The target is a cytosolic fatty-acid binding protein domain-containing protein from Calanoida: MDDMVGVWQLRSRDNNFSDFLQCRGVSWFLRTLLTSSQPDMEYKLAADRGTFTKVTRSMFRTSEYTMPTEGEFCPLTTLSGVPEVGRITETSGGNVVLTMSYTDSGEDAATIIHRVEDGKLHVTLKCKDIVCRSVYDKKTDANG

The starting design was a 64-residue minibinder: QDEERYRRRAREFRKALEKAMEKALKRVEKKLGRKLTPEERKKLKKKFEEMAKEAAEFISLDFF

The binder's two helices lay against a greasy stretch of target helix that includes W28, F29, L30, L33 and L34, and against the target loop carrying M59 and F60. A tail following the second helix reached toward target K54, Y65 and L79. Each trial mutated the running best, which at first was this starting design. All structures here were computed, and every outcome reflects a prediction about the interface, not a measured affinity.

Trial 1 combined F48W and A56K in the binder's second helix. F48 had rested on target F29, while A56 only grazed target S58 and F60. The pair was predicted to bind worse. The mutant could not be placed reliably on the target, so the cause is open: a larger ring might crowd F29, or lysine might be awkward to bury.

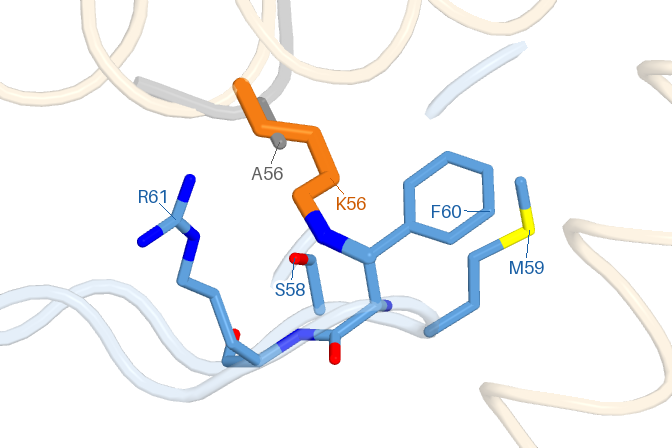
A56K, with the old side chain in gray, the new one in orange, and target S58, M59, F60 and R61 in blue. Only one of the repeated predictions is pictured each time, with dashes for its possible hydrogen bonds; only those that persist from model to model count as bonds in the text.

Trial 2 made A16L and R27Y in the first helix. A16 had lightly brushed target L33 and S36, and R27 lay against target W28. These mutations were expected to reduce affinity. Again the modelled complex was too uncertain to show new contacts or to single out either change.

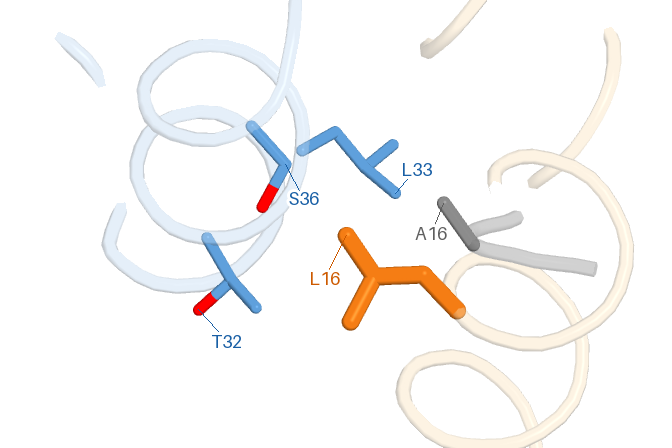
A16L beside target T32, L33 and S36.

Trial 3 paired A24V with K53L. A24 had sat against target W28 and F29, and K53 against target F60. Predicted binding diminished sharply, and no dependable placement emerged. One possibility is that branched valine, a poorer helix former than alanine, did not fit beneath the two target rings.

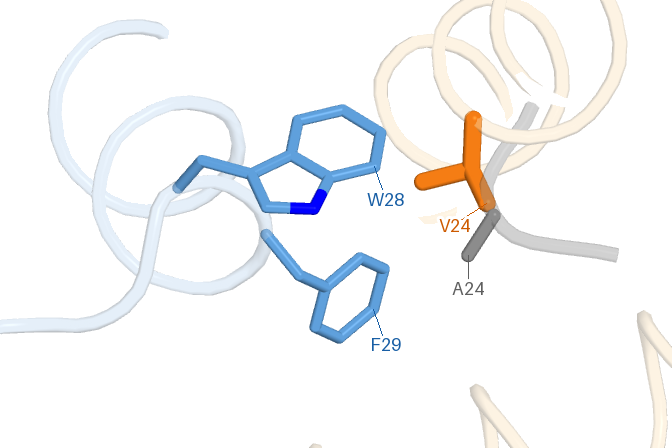
A24V beside target W28 and F29.

Trial 4 tested S60D alone, at a tail serine that skimmed target K54, T56 and Y65. Affinity was expected to stay about the same, and the running best stood. The aspartate touched target T56 and hydrogen-bonded to it, perhaps only repaying the cost of drawing a charge out of water.

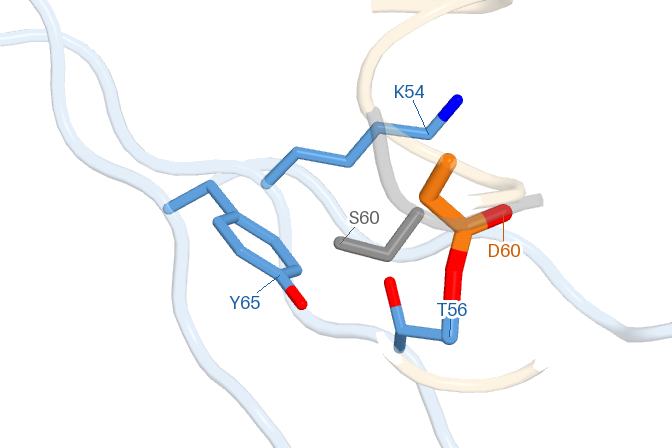
S60D among target K54, T56 and Y65.

Trial 5 brought K53L together with L61Q. K53 had leaned on target F60, and L61 on target Y65 and P75. The mutant was predicted to bind about as well as before and was not kept. L53 still met F60, while Q61 stayed on Y65 and hydrogen-bonded to the backbone of target T77. That leucine was tolerated here casts suspicion on A24V in trial 3, although L61Q could have masked a cost.

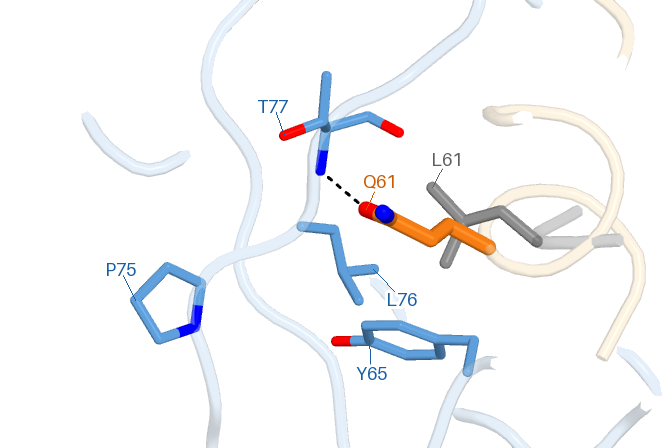
L61Q with target Y65, P75, L76 and T77.

Trial 6 introduced A56Y and F58K. A56 had been just within reach of target S58 and F60, and F58 lay on target L79. Together they were predicted to boost binding, and both entered the running best. Y56 reached target L33, L34 and S58 and hydrogen-bonded to target S37, while K58 lay along target T77 and T78. Tyrosine plausibly filled space that alanine had left empty, and lysine may have suited the polar threonines, but the trial cannot divide the credit.

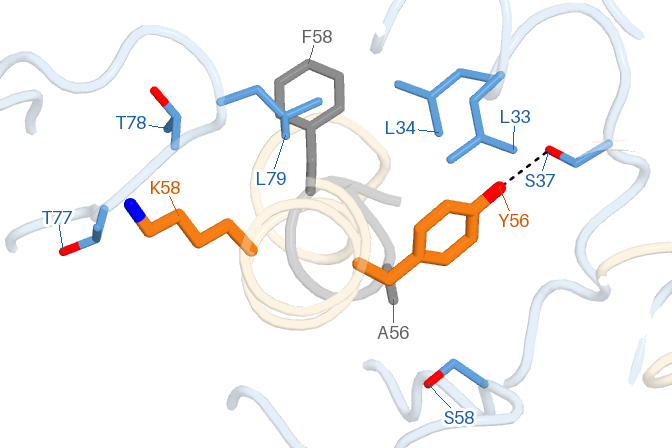
A56Y and F58K with target L33, L34, S37, S58, T77, T78 and L79.

Trial 7 changed the binder's terminal residue with F64H. The phenylalanine had nestled among target residues including F52, Y65, M67, I88 and L98, its backbone hydrogen-bonded to target Y43 and H114. The swap was expected to reduce affinity. H64 settled elsewhere, against target F20, L79 and I112, and binder F63 lost touch with target F17. Such oily surroundings probably suit phenylalanine better than a polar imidazole.

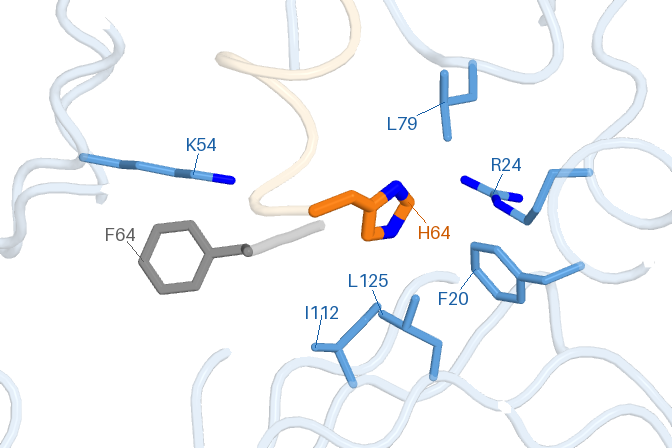
F64H, with the old binder laid onto the new pose, near target F20, R24, K54, L79, I112 and L125.

Trial 8 made the single mutation M51E, where methionine had touched target F29. This design was predicted to bind better and became the running best. E51 kept the F29 contact, added target L30 and hydrogen-bonded to target S27. Glutamate seems well matched to this edge of the greasy patch, since its carbon stem can lie on the hydrophobic residues while its carboxylate finds the serine.

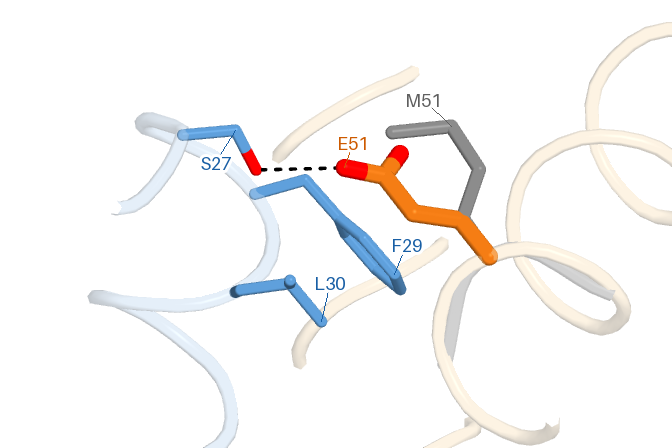
M51E beside target S27, F29 and L30.

Trial 9 combined L17T and E51S. L17 had covered target L33, and E51 bridged target S27, F29 and L30. A large drop in affinity was expected, and the binder's position could no longer be modelled with confidence. Both replacements are smaller and polar, so either may have stripped cover from the target helix.

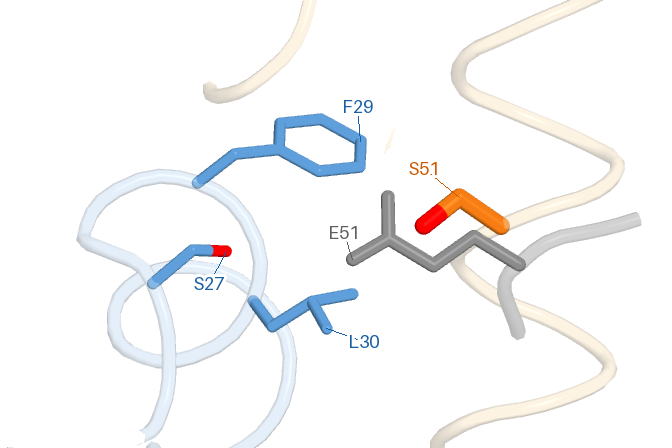
E51S beside target S27, F29 and L30.

Trial 10 paired E49L with Y56F. E49 had made only glancing contact with target F60, while Y56 sat against target L33, L34 and S58 and hydrogen-bonded to target S37. The result was predicted to bind far worse. L49 met F60, and F56 touched L33, L34, S37 and F60, but without a hydroxyl it could not keep the hydrogen bond. Binder E51 and A52 also slipped off target F29. The missing hydroxyl is a tempting explanation, though E49L may share the blame.

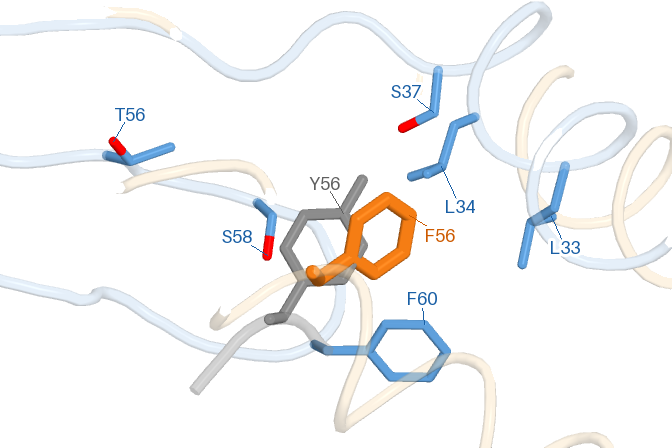
Y56F among target L33, L34, S37, T56, S58 and F60.

Trial 11 made A55H and revisited S60D. A55 had touched target L30, and S60 now rested on target Y65. The combination was expected to enhance affinity, and both mutations were carried forward. H55 spanned target L30 and L79. D60 lay against target Y65 and L76 and hydrogen-bonded to the backbone of target T77, including through its own backbone. This differed from its arrangement in trial 4 and may have anchored the tail, although this trial alone could not separate the two mutations.

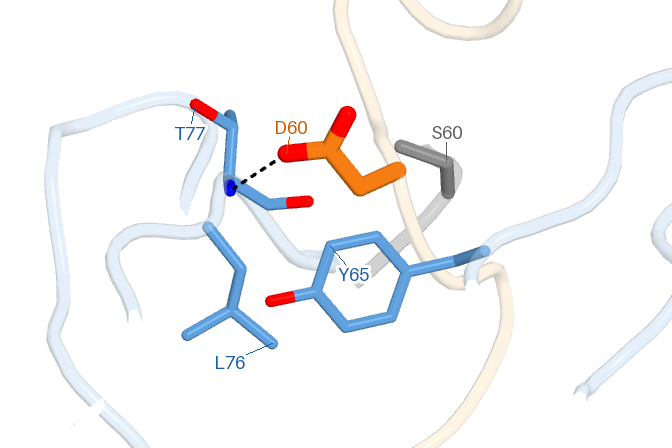
S60D, with the old binder laid onto the new pose, beside target Y65, L76 and T77.

Trial 12 tested R27K with F63V. R27 had lain against target W28, and F63 against target L79. The pair was predicted to diminish binding. K27 still touched W28, while V63 shifted to target T78, L98, M100 and I112. Arginine's flat guanidinium may cover a tryptophan better than lysine does, or valine may be too small for its hydrophobic surroundings. The contacts do not decide between these readings.

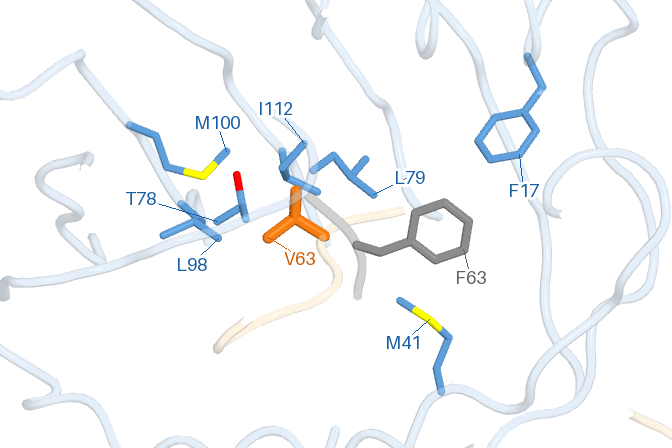
F63V with target F17, M41, T78, L79, L98, M100 and I112.

Trial 13 made A20H, at an alanine tucked against target T32 and L33. On its own, this mutation was expected to reduce affinity greatly. H20 reached target F29 and hydrogen-bonded to T32 and the backbone of L33. Farther along, however, binder R9 lost its salt bridge with target D40, and binder A10 left target M59. The larger side chain probably levered the first helix out of position, at a cost the new local bonds could not cover.

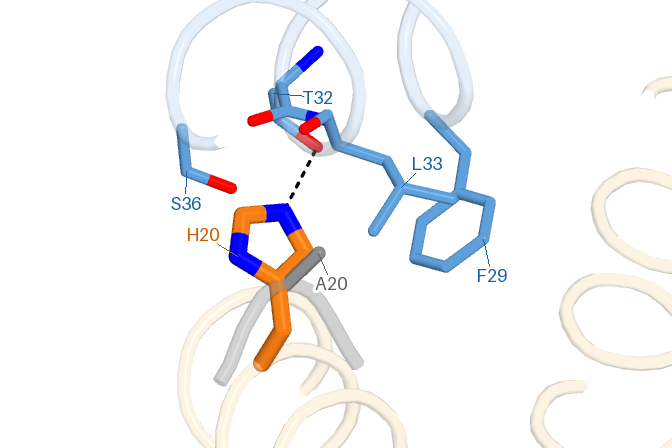
A20H beside target F29, T32, L33 and S36.

Trial 14 tried K58Y, replacing a lysine that by then hydrogen-bonded to the backbone of target G81. The design was predicted to bind much worse. Y58 touched target T77 without making that bond, and several first-helix contacts disappeared, including binder F13 with target S58. Along with the earlier departure from phenylalanine, this suggests that a flexible, charged side chain suits the position better than a ring.

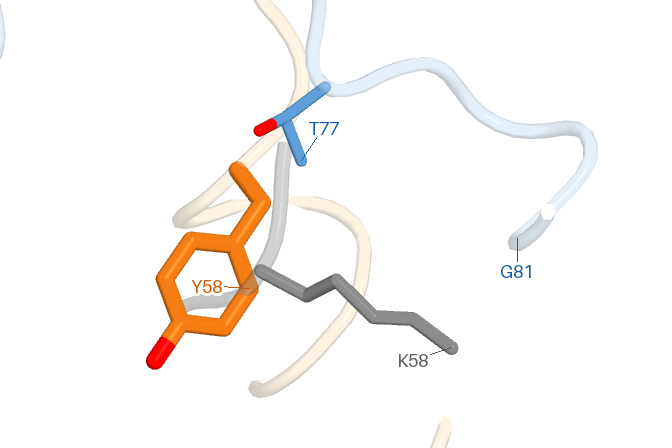
K58Y near target T77 and G81.

Trial 15 made I59Y, where isoleucine had rested on target T77 and T78. Binding was predicted to diminish. Y59 kept both contacts and added target L79, but binder H55 lost L79, binder D60 lost its backbone-to-backbone bond with T77, and binder D62 lost a salt bridge with target K54. The ring seems to have gained its place by displacing its neighbors.

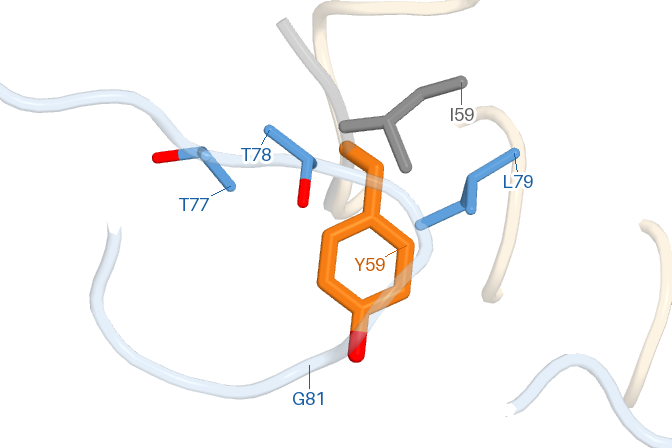
I59Y with target T77, T78, L79 and G81.

Trial 16 made H55A, restoring the original residue where histidine had touched target L30 and L79. The reversal was expected to enhance affinity and was kept. A55 touched only L30, binder Y56 took up L79, and binder L17 and A24 gained contact with target F29, so the smaller residue may have let the helices settle closer. This design differed from that of trial 8 only by S60D, which points to the aspartate as the useful half of trial 11, even though it had made little predicted difference in the starting design.

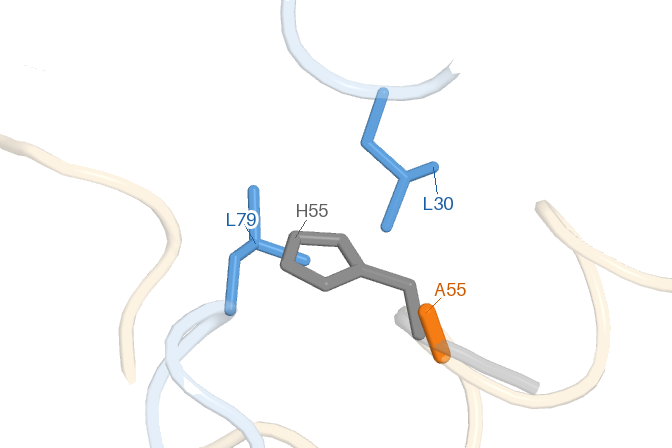
H55A beside target L30 and L79.

That design was the best overall. It carried M51E, A56Y, F58K and S60D, had a confidently modelled interface, and was predicted to bind far better than the start: QDEERYRRRAREFRKALEKAMEKALKRVEKKLGRKLTPEERKKLKKKFEEEAKEAYEKIDLDFF

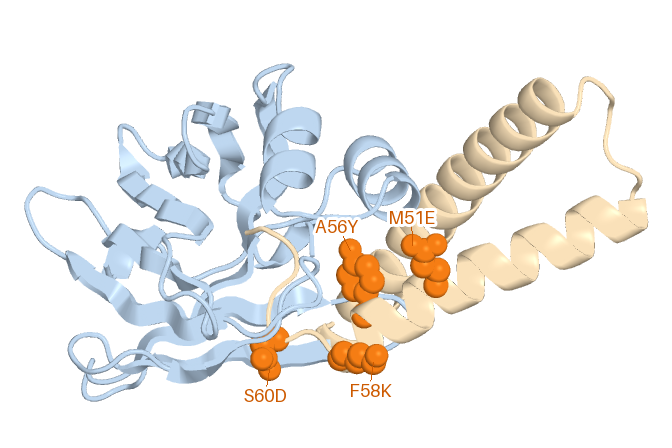
The final complex, with the target in pale blue, the binder in pale orange, and side chains that differ from the start as orange spheres.

The predictions favor a close hydrophobic fit over target F29, L30, L33, M59 and F60, supplied by binder F13, L17, M21 and F48. Small residues belong where the helices approach most closely: alanine at binder positions 20 and 55, and probably 24. Around that core, they favor side chains that offer both carbon surface and a polar tip, with E51 bonding to target S27, R9 pairing with target D40 and R27 lying on target W28. Tyrosine looks preferable at binder position 56, though it was never changed alone and its bond to target S37 was absent from the final model. Lysine was favored at binder position 58 despite having no clear final contact.

In the tail, the predictions favor compact I59, D60 against the backbone of target T77, and a hydrophobic F64, probably joined by F63, although the contacts of these two shifted between models. They argue against bulk at binder positions 20 and 55, aromatic rings at 58 and 59, and histidine at 64. Above all, they warn against gaining a local contact at the price of unsettling the rest of the interface.